Researcher: The target is a soluble lytic murein transglycosylase-like protein from Rhodanobacter: MGGVLVLACLMGAPAHAQHSANECVAGAAQHYRVHPAVILAVMRQEGGRVGQVSTNRNGTYDIGPMQINSSHLSELSRYGISRAALLNDGCLNIYIGTWLLKREMVASGSLWSGIGQYHSHTPSLSIDYQWRIWRRLKQLADGR

The starting binder is a nanobody, numbered sequentially rather than by an antibody scheme: EVQLVESGGGLVQAGGSLRLSCVASGITSRLKFMAWYRQPPGNERDWVATIAFSSTNYADSVKGRFTVSRDNAKNTLYLQMNSLEPEDTATYYCWDLFSEIWGQGTLVTVSS

Predicted structure:
């Protein structure tokens, strides 16, 4: 089953992928104590979805709904988490992405610094990302 | 709070089989993200197998011989170990990624 089939499930409201994505966000938010709106904002800003790989100019690539950077693959492999699983299992991707996001928040001691560093540890790129996420949070608060 | 208790270890002849169990308490895990590790005598803990949502994965050294599974109704993670080799001798631990909790371990000794 490729990730392309996810859209059909929204119409039948099955117990599978699309409702599961919102449930996965809620579960990850609860588990890691990250507000679900922040997770949703990151997902909207990244524009990722199951099955998606996005290449970066530095030769790395970003994987799935949270656009998890390929630089994490070596570490994740020590937990038995493969590239294929991150690409094809949307709930796994959301949980791992939220774990990585929370880890940056804890490491920096700040919600917003953590959000920026999820994207890049380069200060200018980190700060720019924080503003992009803030705009997404505003859109979510406004019902858009 | 999650607690993990492994069982099923013991002494087995090479070529034999064992099934390890890891009983979880604490409903928050629901066995979504569980792994088996092993620590051979005098060595560091090595990854063995992972079961995560719909995905499973295995270390190369155990592929085709070991199978990870779970029974959510019993809050139990399993590791079926077949065609055991002396190099499989280790203390086996289950691990829950989301709570970052380890079990106490169960010793497997494979004699030649």
């Amino acid at each position: 089953m490729g990730g392309v089939l996810v859209l059909a499930c929204l119409m039948g409201a099955p117990a599978h992928a699309q409702h599961s994505a919102n449930e996965c966000v809620a579960g990850a938010a609860q588990h890691y104590r990250v507000h679900p709106a922040v997770i949703l904002a990151v997902m909207r800003q990244e524009g990722g979805r199951v099955g998606q790989v996005s290449t970066n100019r530095n030769g790395t690539y970003d994987i799935g709904p949270m656009q998890i950077n390929s630089s994490h693959l070596s570490e994740l492999s020590r937990y038995g988490i493969s590239r294929a699983a991150l690409l094809n299992d949307g709930c796994l991707n959301i949980y791992i992405g939220t774990w990585l996001l929370k880890r940056e928040m804890v490491a920096s001691g700040s919600l917003w610094s953590g959000i920026g560093q999820y994207h890049s540890h380069t200060p200018s790129l980190s700060i720019d990302y924080q503003w992009r996420i803030w705009r997404r949070l505003k859109q979510l608060a406004d019902g858009r | 709070e999650v607690q993990l208790v492994e069982s099923g270890g013991g002494l087995v002849q090479a070529g034999g089989s064992l099934r390890l169990s890891c009983v979880a308490s604490g409903i928050t895990s629901r066995l979504k993200f569980m792994a088996w590790y092993r620590q051979p005598p005098g060595n560091e803990r090595d990854w063995v197998a992972t079961i995560a949502f719909s995905s499973t994965n295995y270390a190369d050294s155990v592929k085709g011989r070991f199978t990870v599974s779970r029974d959510n109704a019993k809050n139990t993670l399993y590791l079926q170990m077949n065609s055991l080799e002396p190099e499989d001798t280790a203390t086996y631990y289950c691990w829950d990624l989301f709570s970052e909790i380890w079990g106490q371990g169960t010793l497997v000794t494979v004699s030649s």

Where do they meet?

Modeller: The target offers helix residues, including H31, Y32, R78, Y79, C91, L92, Y95, I96 and W99, and loop residues G80, I81, S82 and D89. The nanobody uses all three CDR loops and part of its framework. Every structure and outcome here is a computed prediction, unverified by experiment. Each round is compared with the reference, the best design so far.

Researcher: L97, in the binder's CDR3, grazes target I96 and W99. Does L97I bind better or worse?

Modeller: Worse; predicted binding drops, and no reliable pose emerges. Isoleucine branches closer to the backbone, which may make it a poorer fit for those side chains.

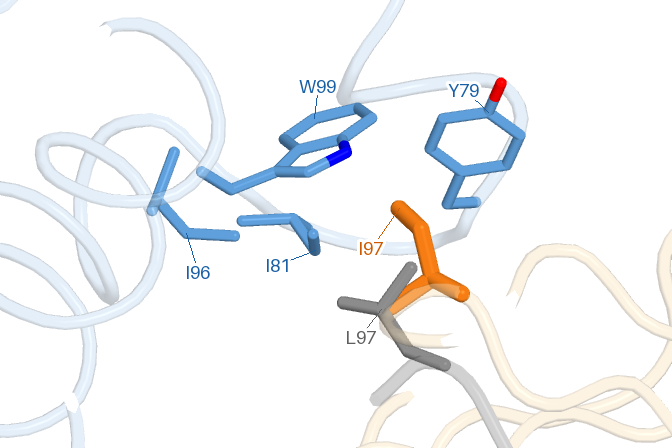
L97I near target Y79, I96 and W99, with the old side chain gray, the new one orange and target residues blue. Only one of the repeated predictions is pictured each time, with dashes for its possible hydrogen bonds; the discussion ignores those that don't recur across predictions.

Researcher: K32, in CDR1, brushes target Y95. How does K32S affect recognition?

Modeller: Predicted recognition suffers, and the binder's placement becomes uncertain. Lysine's long chain may help cover the tyrosine, though so slight a contact hardly explains the loss.

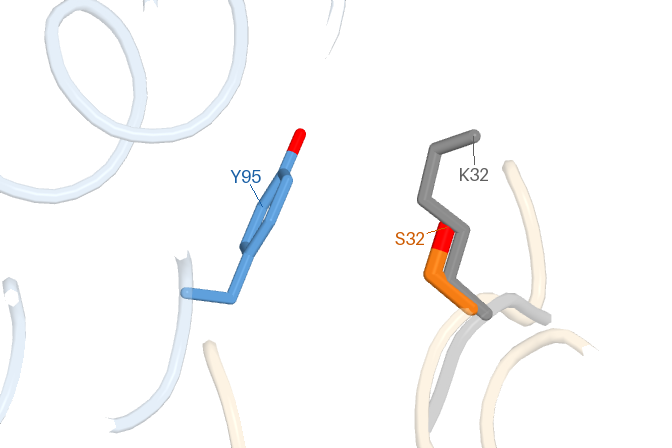
K32S beside target Y95.

Researcher: F53, in CDR2, rests against target C91, L92 and Y95. Is F53R a gain-of-affinity edit?

Modeller: No, it sharply reduces predicted affinity and leaves no dependable pose. A flexible, charged side chain probably cannot replace a flat ring on this largely nonpolar patch.

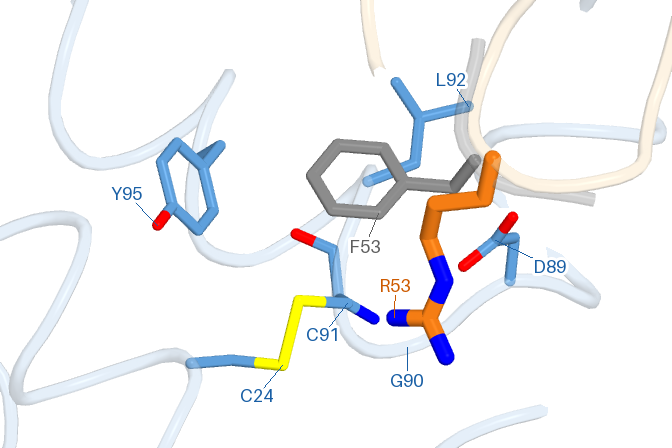
F53R laid onto the reference pose, near target C91, L92 and Y95.

Researcher: Back to binder L97 and its light contact with target I96 and W99. Is binding diminished by L97F?

Modeller: No, it is greatly enhanced in the prediction, and this becomes the reference. F97 settles against target Y79, I96 and W99. The broad ring likely fills a hydrophobic hollow that leucine only skims and isoleucine fits poorly.

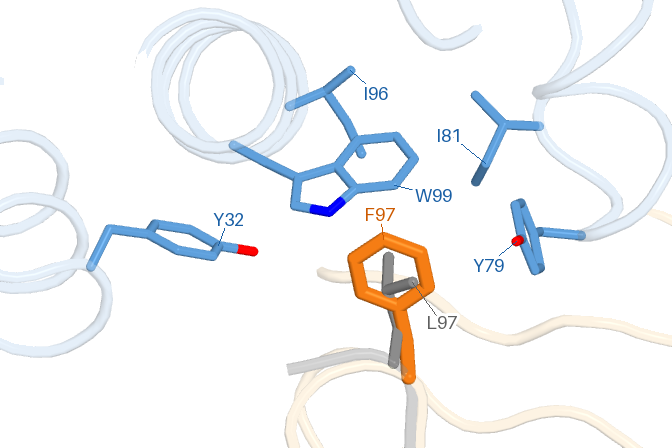
L97F among target Y79, I96 and W99.

Researcher: A52, in CDR2, lies just within reach of target I81, D89 and L92. Does A52T make a better or worse binder?

Modeller: A much worse one, as modelled. T52 hydrogen-bonds to target D89 and presses on L92, and binder F98 gains a backbone bond to target H31. But binder S55 loses a bond to D89, and binder F33 loses contact with target Y79. The added bulk may displace well-placed neighbours, so new contacts need not mean a net gain.

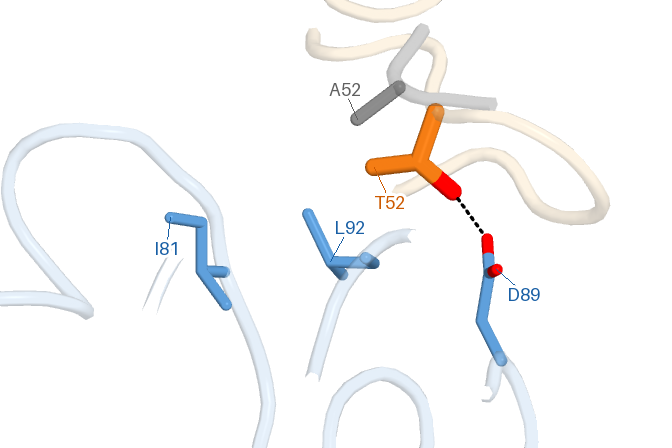
A52T near target I81, D89 and L92.

Researcher: F98, in CDR3, lies against target H31, Y32 and Y95. Should I expect stronger or weaker binding from F98L?

Modeller: Stronger; predicted binding improves, so the reference is now L97F+F98L. L98 gives up target Y32, keeps H31 and Y95, and makes a backbone hydrogen bond to H31. Binder F33 trades target Y79 for I96. Leucine may seat the loop more comfortably while still supplying nonpolar surface.

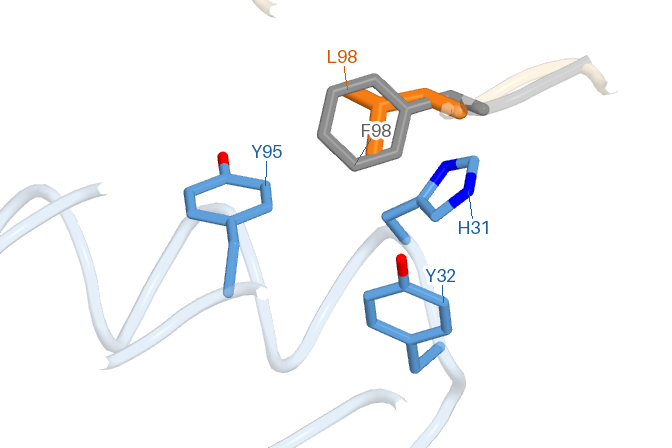
F98L beside target H31, Y32 and Y95.

Researcher: In this reference, binder A52 only grazes target D89 and L92. What does A52L do to recognition?

Modeller: Recognition is predicted to suffer badly, with no trustworthy pose. As with threonine, I suspect a lack of room. A lightly touching alanine does not necessarily mark a cavity to fill.

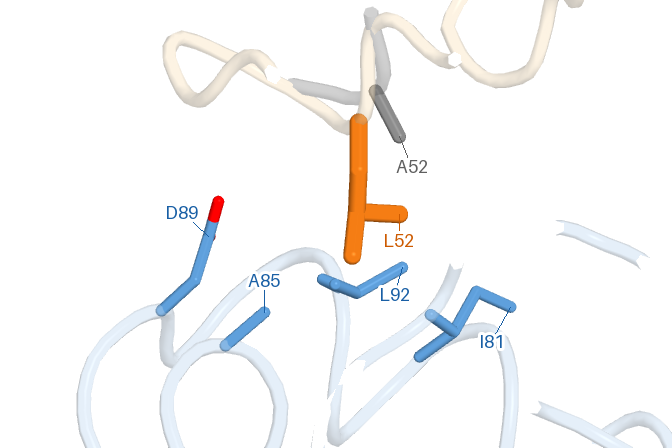
A52L laid onto the reference pose, near target I81, D89 and L92.

Researcher: S55, in CDR2, hydrogen-bonds to target D89 through both backbone and side chain. Does S55R gain affinity?

Modeller: No, computed affinity falls steeply and the pose is unresolved. Arginine can pair with aspartate, but it is probably too long to reproduce serine's close-range bonding.

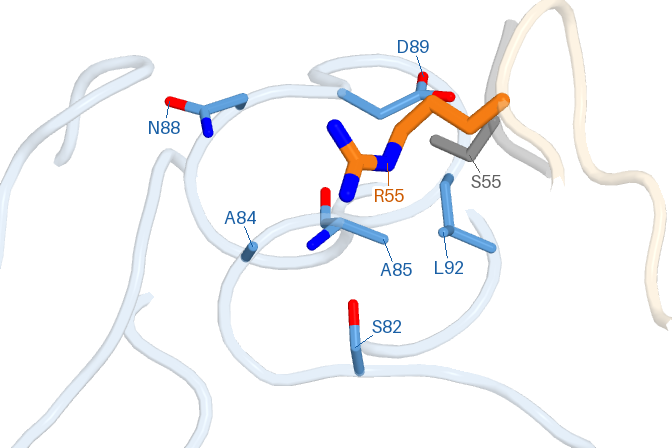
S55R laid onto the reference pose, near target A85, N88 and D89.

Researcher: F53L replaces the binder ring that covers target C91, L92 and Y95. Is binding diminished?

Modeller: Yes, predicted binding is greatly diminished. L53 touches target H19 and C91 but leaves L92 and Y95. Binder F33 shifts from target I81 and I96 to Y95, and binder W47 loses target Y79. Hydrophobicity alone seems insufficient; the ring's shape may hold the wider interface in register.

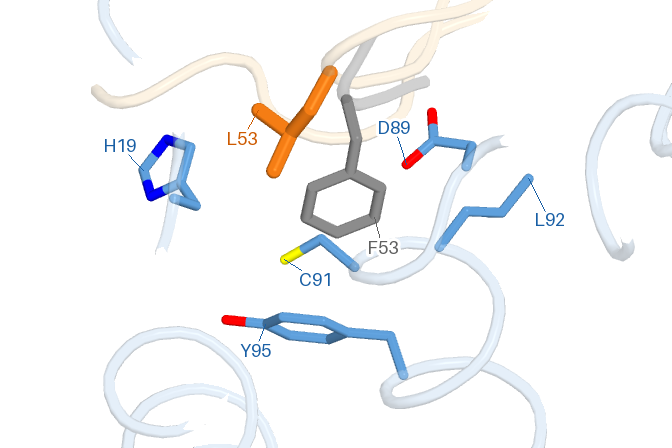
F53L with target H19, C91, L92 and Y95.

Researcher: Binder F97 nestles against target Y79, I96 and W99. Is F97I a better or worse binder?

Modeller: Far worse, by prediction, and it has no convincing pose. Isoleucine presumably cannot span those residues as the ring does, which agrees with the first round.

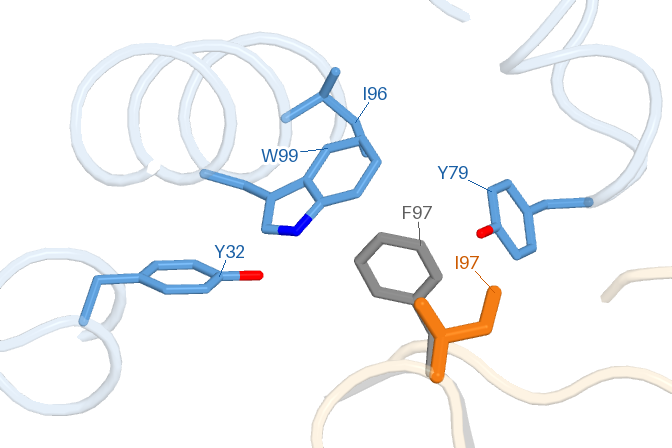
F97I laid onto the reference pose, among target Y79, I96 and W99.

Researcher: The binder's W95, in CDR3, now has only marginal contact with target Y79. Would W95I bind more or less tightly?

Modeller: Much less; predicted binding drops heavily. I95 makes no lasting contact with the target. Binder A52 gains contact with target L92, but binder F97 loses target I96 and W99. The tryptophan may act mainly as a prop that positions F97.

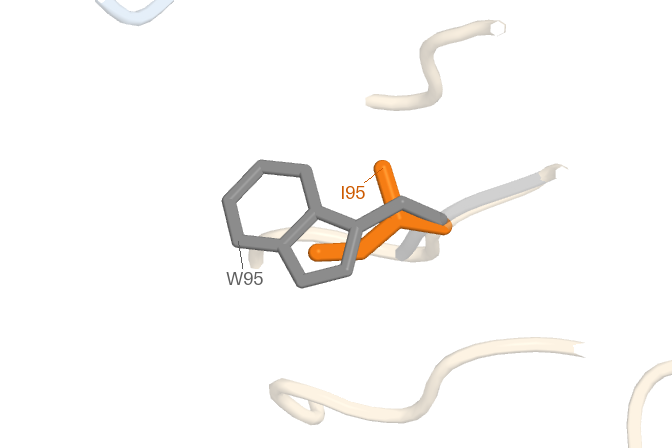
W95I with the old binder laid onto the new pose, and no target residue close enough to be drawn.

Researcher: F53Y adds a hydroxyl to the binder ring on target C91, L92 and Y95. How does recognition respond?

Modeller: It suffers greatly in the prediction. Y53 touches the same target residues, so the contacts don't explain it. Perhaps the hydroxyl is partly buried without a bonding partner.

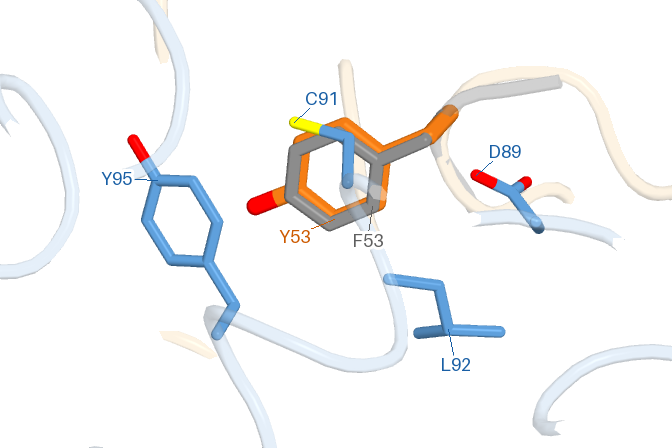
F53Y against target C91, L92 and Y95.

Researcher: F33, in CDR1, sits on target I81, L92 and I96. Does F33Y raise affinity?

Modeller: No, it lowers predicted affinity substantially. Y33 keeps those partners, and CDR2 even adds contacts: A52 with target L92, and S55 and the F53 backbone with target D89. None of that accounts for the drop. One possibility is the cost of stripping water from a hydroxyl among aliphatic side chains.

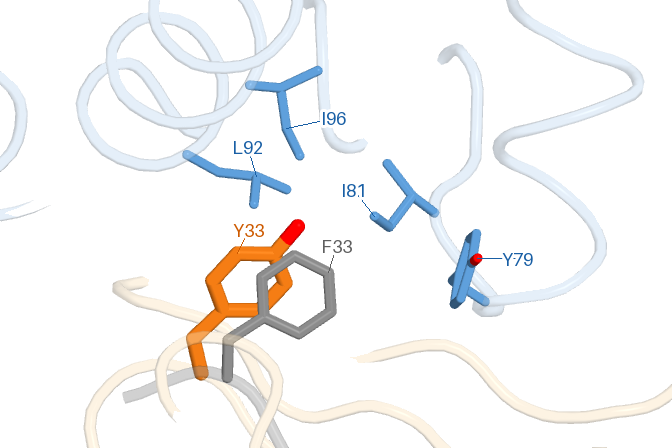
F33Y with target I81, L92 and I96.

Researcher: Binder A52 skims target D89 and L92. Does A52K weaken binding?

Modeller: Yes, severely, according to the prediction, and no clear pose remains. Lysine could in principle complement D89, but polar, nonpolar and charged replacements all fare badly here. All are larger than alanine, which suggests crowding.

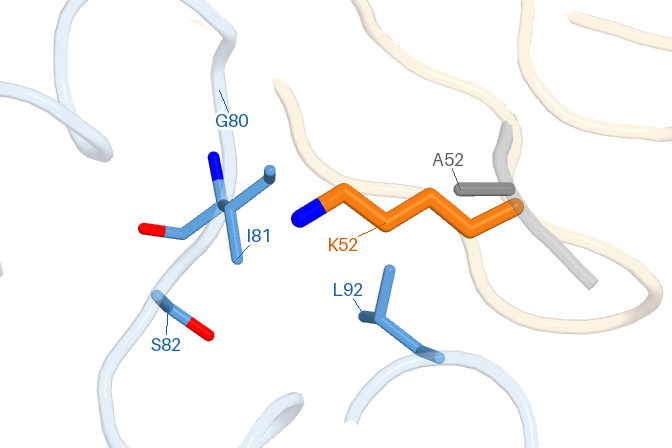
A52K laid onto the reference pose, near target G80, I81, S82 and L92.

Researcher: S54, in CDR2, bonds to target D89 through its backbone and its hydroxyl. Does S54N give a better or worse binder?

Modeller: Neither; predicted binding stays comparable, and the reference keeps serine. N54 retains the backbone hydrogen bond and loses the side-chain one, suggesting that the backbone matters more at this position.

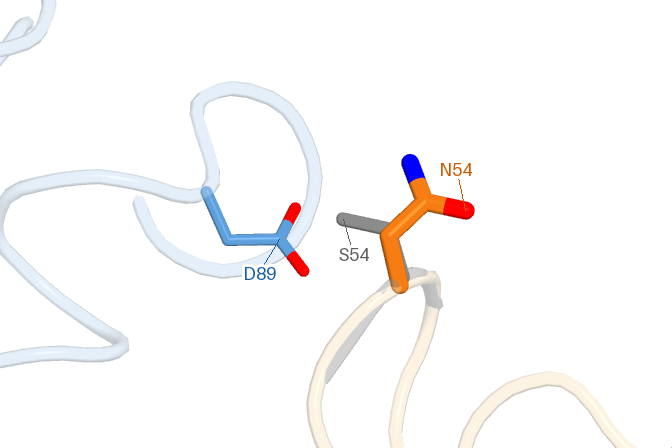
S54N beside target D89.

Researcher: N57, in CDR2, hydrogen-bonds to the backbone of target G80. Which way does N57F move binding?

Modeller: Predicted binding drops a long way, and the binder cannot be placed reliably. A phenyl ring cannot make that hydrogen bond, and it may also crowd the target's loop.

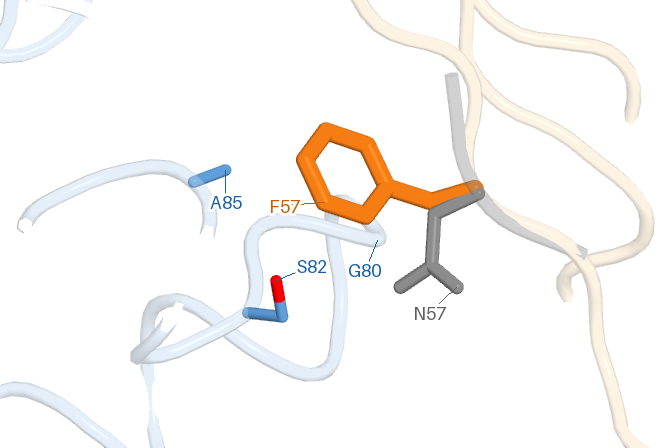
N57F laid onto the reference pose, near target G80, S82 and A85.

Researcher: F53I puts a branched side chain where the binder's ring meets target C91, L92 and Y95. What happens to recognition?

Modeller: Modelled recognition suffers markedly. I53 touches target H19 and C91 and makes a backbone bond to D89, but loses L92 and Y95. Binder F33 and W47 change contacts just as they do with leucine here. Taken together, the edits at 53 suggest a need for a ring with no polar tip.

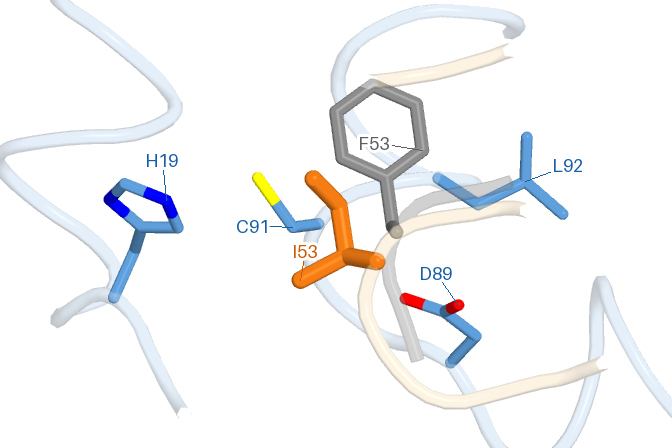
F53I with the old binder laid onto the new pose, near target H19, D89, C91 and L92.

Researcher: Binder L98 leans on target H31 and Y95, with a backbone bond to H31. Is L98S a gain in affinity?

Modeller: No, expected affinity is much reduced. S98 still touches H31 but loses both that bond and Y95, while binder A52 picks up target L92. Serine is probably too small and polar to anchor the loop, so leucine's advantage over phenylalanine is unlikely to come from smallness alone.

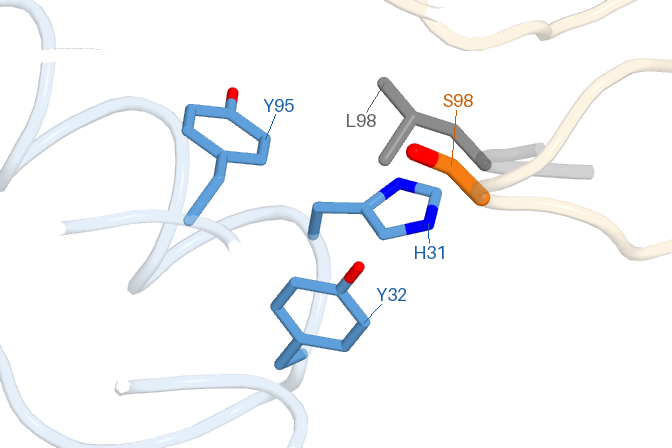
L98S near target H31, Y32 and Y95.

Researcher: Which design comes out best overall?

Modeller: L97F+F98L, which has a confidently modelled interface and is predicted to bind far better than the start: EVQLVESGGGLVQAGGSLRLSCVASGITSRLKFMAWYRQPPGNERDWVATIAFSSTNYADSVKGRFTVSRDNAKNTLYLQMNSLEPEDTATYYCWDFLSEIWGQGTLVTVSS

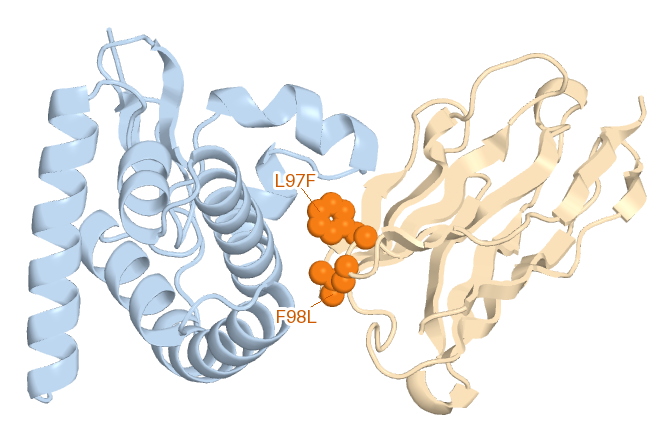
The final complex, with the target pale blue, the binder pale orange and the side chains that differ from the start as orange spheres.

Researcher: What does this target want from a binder?

Modeller: The predictions favor phenylalanine at binder position 33 for target I81, L92 and I96, at 53 for target C91, L92 and Y95, and at 97 for target Y79, I96 and W99. They favor a medium nonpolar side chain, leucine, at 98 against target H31 and Y95, and keeping the binder's W95, apparently as support for F97.

Polar contacts complete the site. Binder S54 and S55 hold target D89, with asparagine tolerated at 54, and binder N57 bonds to the backbone of target G80. Binder Y37, W47 and T50 meet target R78 to G80, though no round edits them.

The predictions argue against enlarging binder A52, adding hydroxyls to the rings at 33 or 53, using aliphatic side chains at 53 or 97, and putting arginine at 53 or 55. They also disfavor serine at 32 or 98 and a phenyl ring at 57.